Researcher: A phenylalanine on one strand of the target, D-ribose pyranase from Mycoplasmatota, sits among side chains from our 64-residue minibinder.

The target sequence is: MFKNAKHLLNSKLNSLIAQLGHFDEITISDAGLPIPKDPSIKVIDLSLIEGIPSFQDVVNAIVENLAIEEMIFASEIKEFNPKNYNQFEKTDIKIRFVNHEEFKQRTHHSKAIIRTGEQTPYANVILICGVNF

The starting binder is: MSERQRLLKRYFEDEANRERFMEERYRLIDRARERGLTPEQIDELLEQKREGTVEEAREFFGLN

Folding the sequences together gives this model.
Amino acid sequence: MFKNAKHLLNSKLNSLIAQLGHFDEITISDAGLPIPKDPSIKVIDLSLIEGIPSFQDVVNAIVENLAIEEMIFASEIKEFNPKNYNQFEKTDIKIRFVNHEEFKQRTHHSKAIIRTGEQTPYANVILICGVNF
Amino acid sequence: MSERQRLLKRYFEDEANRERFMEERYRLIDRARERGLTPEQIDELLEQKREGTVEEAREFFGLN
Repeated sequence: MFKNAKHLLNSKLNSLIAQLGHFDEITISDAGLPIPKDPSIKVIDLSLIEGIPSFQDVVNAIVENLAIEEMIFASEIKEFNPKNYNQFEKTDIKIRFVNHEEFKQRTHHSKAIIRTGEQTPYANVILICGVNF
Repeated sequence: MSERQRLLKRYFEDEANRERFMEERYRLIDRARERGLTPEQIDELLEQKREGTVEEAREFFGLN
């Protein structure tokens, strides 16, 4: 059973979500994460000014509108940015960690990368899409 | 949820099946990009991969 979440207003995000299927990956990144140069990877840059939109706001908006079965973080986030990780400790969504270098390599498999204005380090997550119920 | 979707969900609860599927998926994406396929062509290949996996799931559960 699905419940309405806050309506996403961003047209590029709405278009992306409509195209995502089971096991597709998307990355939600801080302002500093290197963006792969591959033209087949869509980049949706939401950054407006430093810190805005925040990582937390963007992730929350996405997971309220998209079925996610797994989240992948760089393991460094736990020590160096617990504020941006702790919100997910109580989630039922499977969480996996890889080191930051492996994280950056894995972003090359994302269908899209959504860049936020987040300024704090390691505030990045790869979302693996689940199946709608 | 469709019967196909339920079958795949059960299939991927097995960690080995899931990891194998994801590795194969990554290799497919890498090879397709190396060959210069468009995002639309890559999406089609990934859909074909998912469809073929239904047969693998049936075989895994003995439902042929």

What surrounds that ring?

Modeller: Target Phe23 meets binder Phe12 from helix 1 and Phe21, Met22 and Arg25 from helix 2. Every structure and effect here is computed, a predicted model's assessment of the interface, with nothing measured. Each round tests binder swaps against the parent sequence, the best design so far.

Researcher: What does p.Met1Trp do?

Modeller: It comes out far ahead in the prediction and enters the parent sequence. Met1, in the terminal loop, rests on target Phe133, whereas tryptophan finds no lasting partner in this model. Binder Arg50 gains a hydrogen bond to target His22, but other contacts disappear, so the gain has no clear explanation.

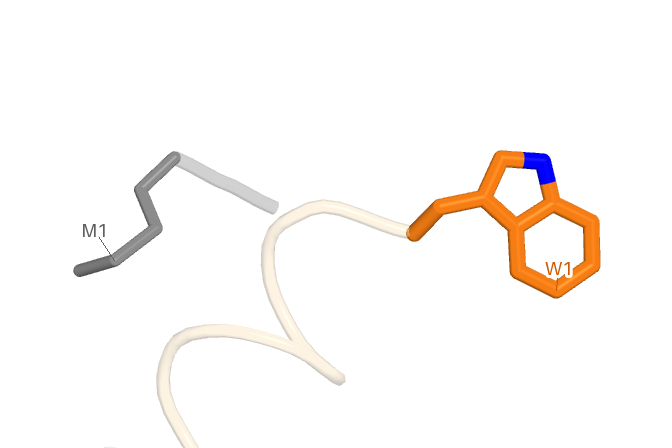
The p.Met1Trp swap has no target residue near enough to draw; close-ups show old side chains in gray, new ones in orange and target residues in blue. Dashes in these pictures mark polar contacts in a single prediction; only those that persist from model to model count as bonds in the text.

Researcher: And p.Ile29Val, p.Gln41Glu and p.Glu51Asp together?

Modeller: They are predicted to impair binding severely, leaving no reliable docking. Ile29 on helix 2 only grazes target His109, and the other two, on helix 3, have no regular partner. Those contacts don't explain the loss.

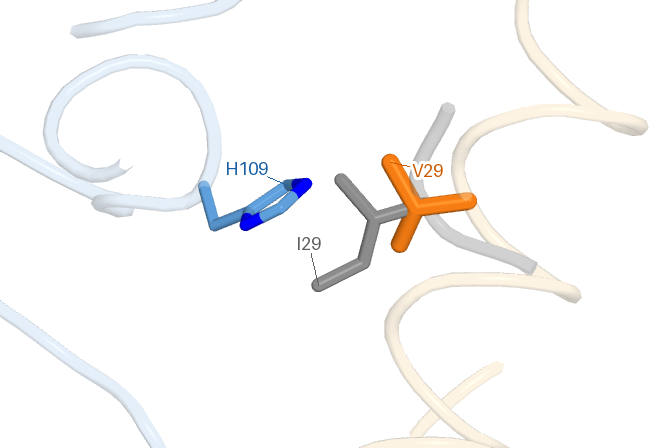
The p.Ile29Val swap is shown beside target His109.

Researcher: How about p.Met22Leu?

Modeller: This comes out ahead in the prediction and is kept. Methionine touches target Phe23 and Ile128, while leucine touches only Phe23. Leucine is less flexible and suits helices, so it may offer the ring a steadier nonpolar surface.

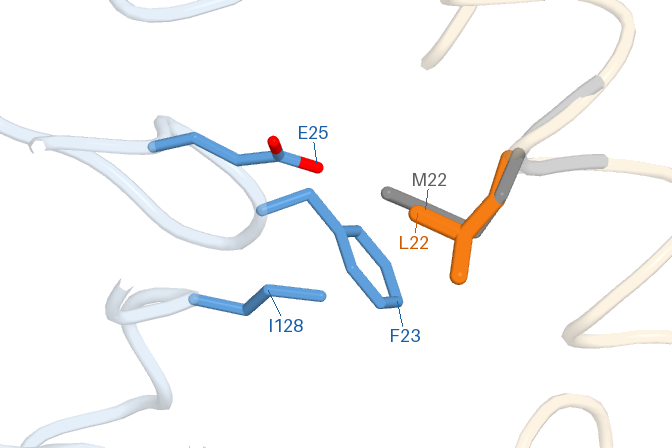
The p.Met22Leu swap is shown with target Phe23, Glu25 and Ile128.

Researcher: What happens with p.Ile29Ser?

Modeller: Binding is predicted to weaken, so Ile29 stays. Serine loses the light touch on target His109, and binder Arg33, a turn away, loses its hydrogen bond to target Ser40 while gaining a salt bridge to Asp38. Isoleucine's bulk may help seat this stretch of helix.

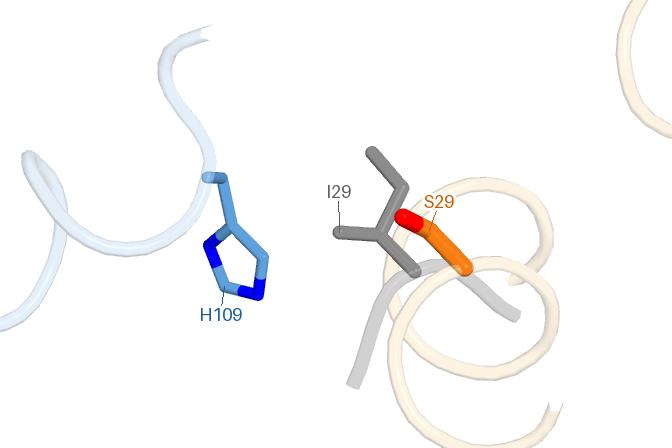
The p.Ile29Ser swap is shown beside target His109.

Researcher: Take p.Leu22Glu, p.Arg25Val and p.Asp30Met.

Modeller: The trio falls far behind in the prediction, with no dependable placement. In the parent sequence, Leu22 and Arg25 lie against target Phe23, Arg25 also hydrogen-bonds to its backbone and pairs with target Asp24, and Asp30 hydrogen-bonds to target His109. Burying a charge or removing those polar links could each be costly.

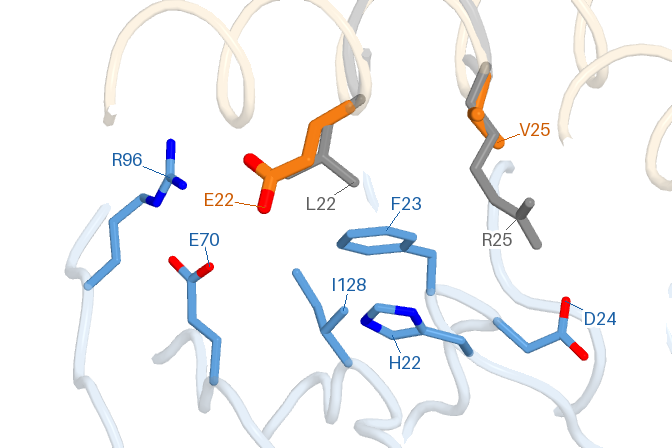
The p.Arg25Val and p.Leu22Glu swaps are shown near target His22, Phe23 and Asp24.

Researcher: What of p.Arg18Lys, p.Arg33Tyr and p.Arg50Gln?

Modeller: A large loss of binding is predicted, and the binder's position becomes uncertain. Arg18 on helix 2 bridges to target Glu69 and Glu70. Arg33 hydrogen-bonds to target Ser40 and the backbone of His108 and Ser110, and Arg50 on helix 3 to target His22. Arginine's long reach and multiple donors may be hard to replace, but the swaps aren't separated.

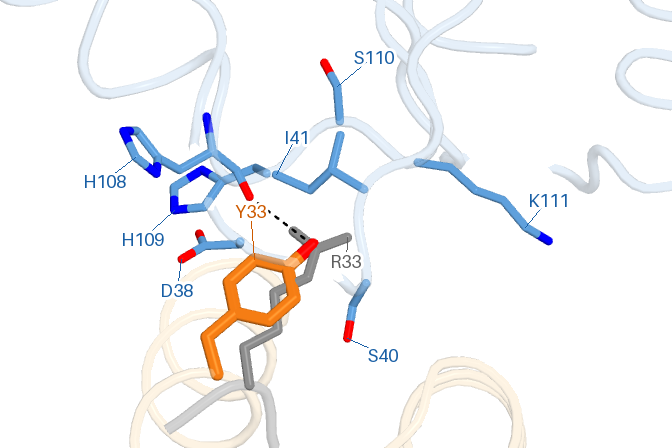
The p.Arg33Tyr swap is shown among target Asp38, Ser40, Ile41 and His108.

Researcher: And p.Phe21Gln alone?

Modeller: It comes out far behind in the prediction. Phe21 lies against target Phe23, and with glutamine no convincing complex forms. A polar amide is probably a poor substitute for ring-to-ring packing.

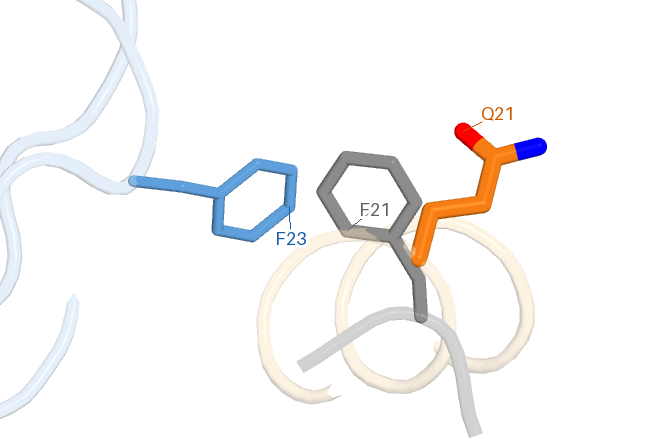
The p.Phe21Gln swap is shown beside target Phe23.

Researcher: Now p.Trp1Met, p.Arg27Glu and p.Thr53Ala?

Modeller: Together they are predicted to improve binding, and all three join the parent sequence. Trp1, which by now touches target Val131 and Phe133, gives way to a methionine touching only Phe133. Binder positions 27 and 53, on helices 2 and 3, have no persistent target contact before or after. Binder Arg33 regains its salt bridge to target Asp38, but no single swap can take the credit.

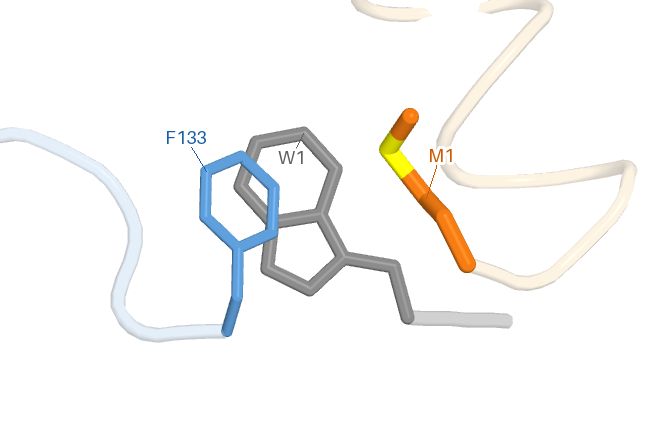
The p.Trp1Met swap is shown beside target Phe133.

Researcher: What does p.Arg25Ile give?

Modeller: Predicted binding drops sharply, with no trustworthy arrangement. Isoleucine is nonpolar, so it can supply neither arginine's hydrogen bond to the target Phe23 backbone nor its salt bridge to Asp24, which likely explains the drop.

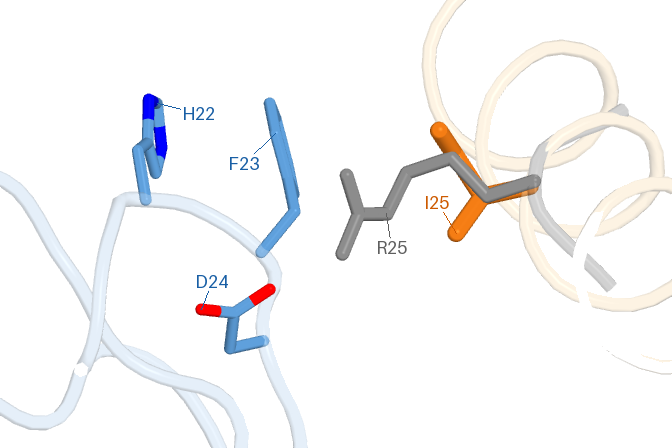
The p.Arg25Ile swap is shown with target His22, Phe23 and Asp24.

Researcher: Consider p.Leu22Phe, p.Arg50Pro and p.Gly62Ala.

Modeller: That set lands far behind in the prediction and fails to dock convincingly. Phenylalanine may crowd the spot where Leu22 meets target Phe23. Proline could distort helix 3, and it removes Arg50's links to the target His22 backbone and Asp24. Gly62, in a loop, has no regular partner. The blame can't be divided.

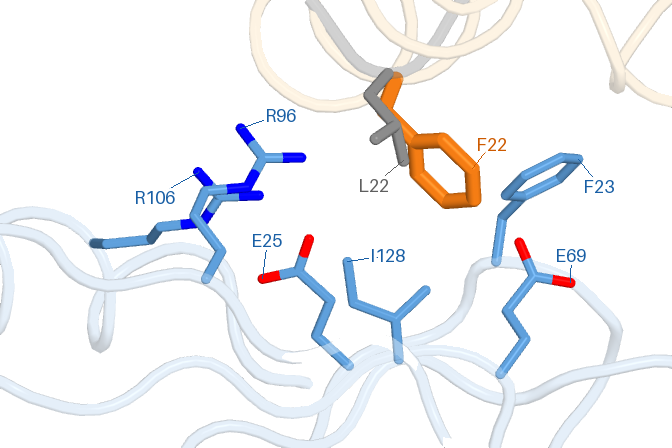
The p.Leu22Phe swap is shown near target Phe23, Glu25 and Ile128.

Researcher: How do p.Glu19Lys, p.Tyr26Ala and p.Asp43Leu fare?

Modeller: They are expected to impair binding greatly, and the model finds no settled fit. Glu19 pairs with target Arg96, though it also sits near the like-charged Glu70. Tyr26 hydrogen-bonds to target Glu25 and Arg106 and leans on His109, while Asp43 pairs with target Lys111. Reversing a charge, removing the ring or dropping the acid could each contribute.

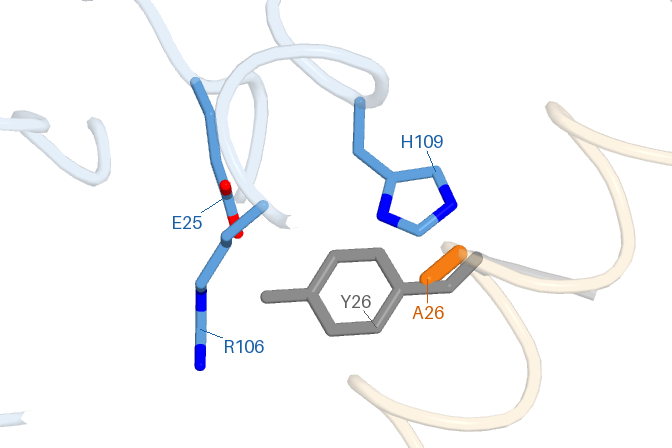
The p.Tyr26Ala swap is shown with target Glu25, Arg106 and His109.

Researcher: And p.Arg25Tyr?

Modeller: Tyrosine comes out far behind in the prediction. It still lies against target Phe23 and hydrogen-bonds to Asp24, but the salt bridge and backbone hydrogen bond are gone. Packing plus a neutral hydroxyl seems insufficient here.

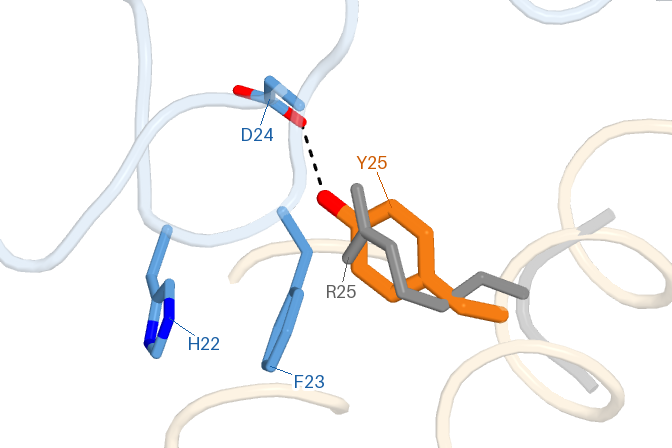
The p.Arg25Tyr swap is shown with target His22, Phe23 and Asp24.

Researcher: What about p.Arg25Leu?

Modeller: It is predicted to impair binding heavily, without a credible docking. Leucine suits a helix better than isoleucine, yet also fails. The common thread appears to be loss of arginine's charged, hydrogen-bonding tip beside target Phe23 and Asp24.

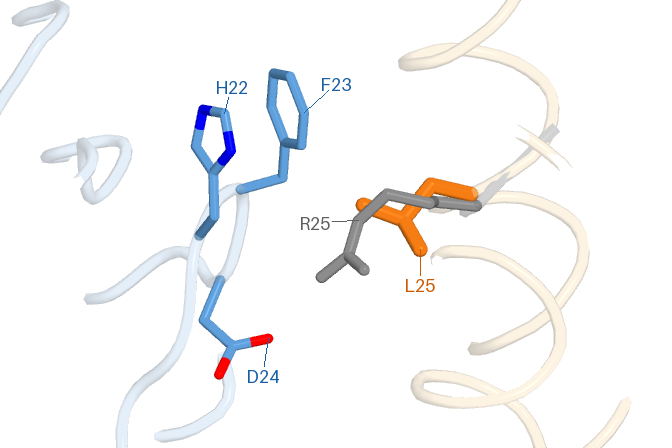
The p.Arg25Leu swap is shown with target His22, Phe23 and Asp24.

Researcher: Over on helix 1, p.Phe12Leu?

Modeller: The prediction puts it far behind. Leucine still touches target Phe23, but binder Arg33 loses its salt bridge to target Asp38, and binder Arg50 its contact with target Gly21. The larger, flat ring may hold the whole binder in a better position.

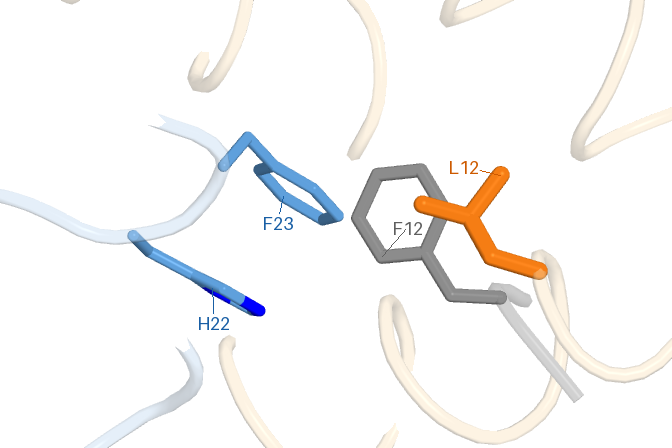
The p.Phe12Leu swap is shown with target His22 and Phe23.

Researcher: And p.Phe21Leu?

Modeller: It comes out behind in the prediction, though less so than glutamine. Leucine keeps the contact with target Phe23, but binder Arg25 loses its hydrogen bond to that residue's backbone. A nonpolar chain seems to do only part of the ring's job.

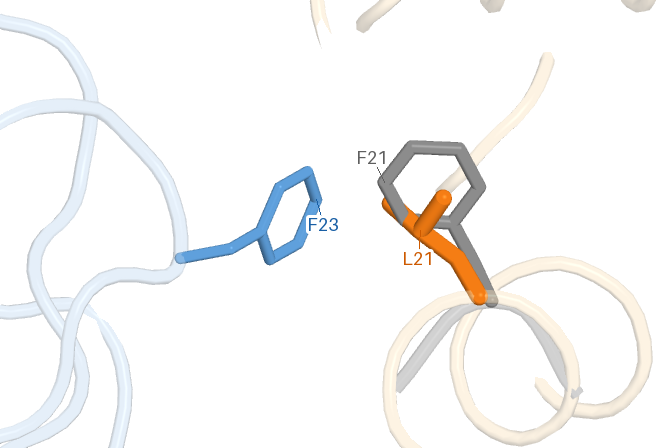
The p.Phe21Leu swap is shown beside target Phe23.

Researcher: What comes of p.Glu19Thr, p.Leu22Phe and p.Arg50Lys?

Modeller: Predicted binding suffers badly, and no placement is reliable. Threonine cannot keep Glu19's salt bridge to target Arg96, and lysine retains Arg50's charge but offers a shorter reach toward target His22 and Asp24. Binder Phe22 again features in a loss, though never on its own, so crowding at target Phe23 remains a guess.

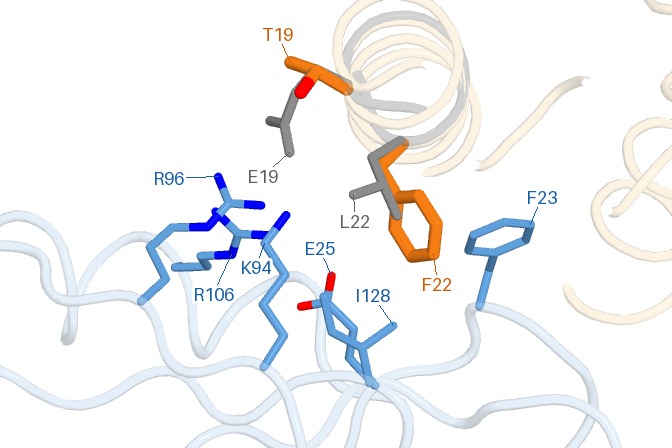
The p.Leu22Phe and p.Glu19Thr swaps are shown near target Phe23, Lys94 and Arg96.

Researcher: And p.Phe21Lys?

Modeller: Lysine trails far behind in the prediction, with no well-defined complex. It puts a charge where a ring met target Phe23. With the glutamine and leucine results, this suggests the position needs a nonpolar side chain, preferably aromatic.

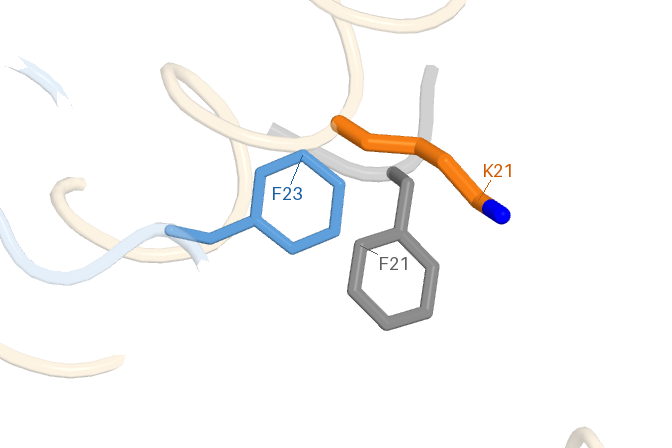
The p.Phe21Lys swap is shown beside target Phe23.

Researcher: Which design is best overall?

Modeller: The parent sequence carrying p.Met22Leu, p.Arg27Glu and p.Thr53Ala, with Met1 restored. It comes out far ahead of the start in the prediction, and its interface is modelled with confidence.

Its sequence is: MSERQRLLKRYFEDEANRERFLEERYELIDRARERGLTPEQIDELLEQKREGAVEEAREFFGLN

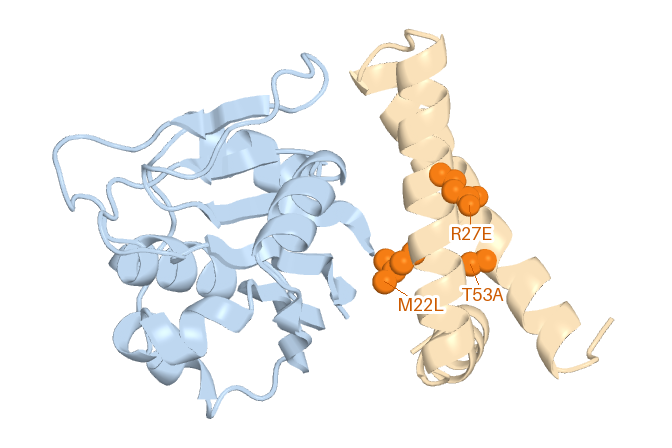
The final complex shows the target in pale blue, the binder in pale orange and side chains that differ from the start as orange spheres.

Researcher: So what does this target want from a binder?

Modeller: The predictions favor enclosing target Phe23 with aromatic rings at binder positions 12 and 21 and leucine at 22. They favor arginine at 25, which packs on that ring, bonds to its backbone and pairs with target Asp24, and isoleucine over serine at 29, beside target His109.

The best design also sets Arg18 against target Glu69 and Glu70, Glu19 against Arg96, Tyr26 against Glu25 and Arg106, Asp30 against His109, Arg33 against Asp38 and Ser40, Asp43 against Lys111, and Arg50 against His22 and Asp24. These binder residues change only in groups, so their individual worth is less certain. The predictions argue against shrinking either phenylalanine, putting a polar or charged side chain at 21, or trading Arg25 for an uncharged residue.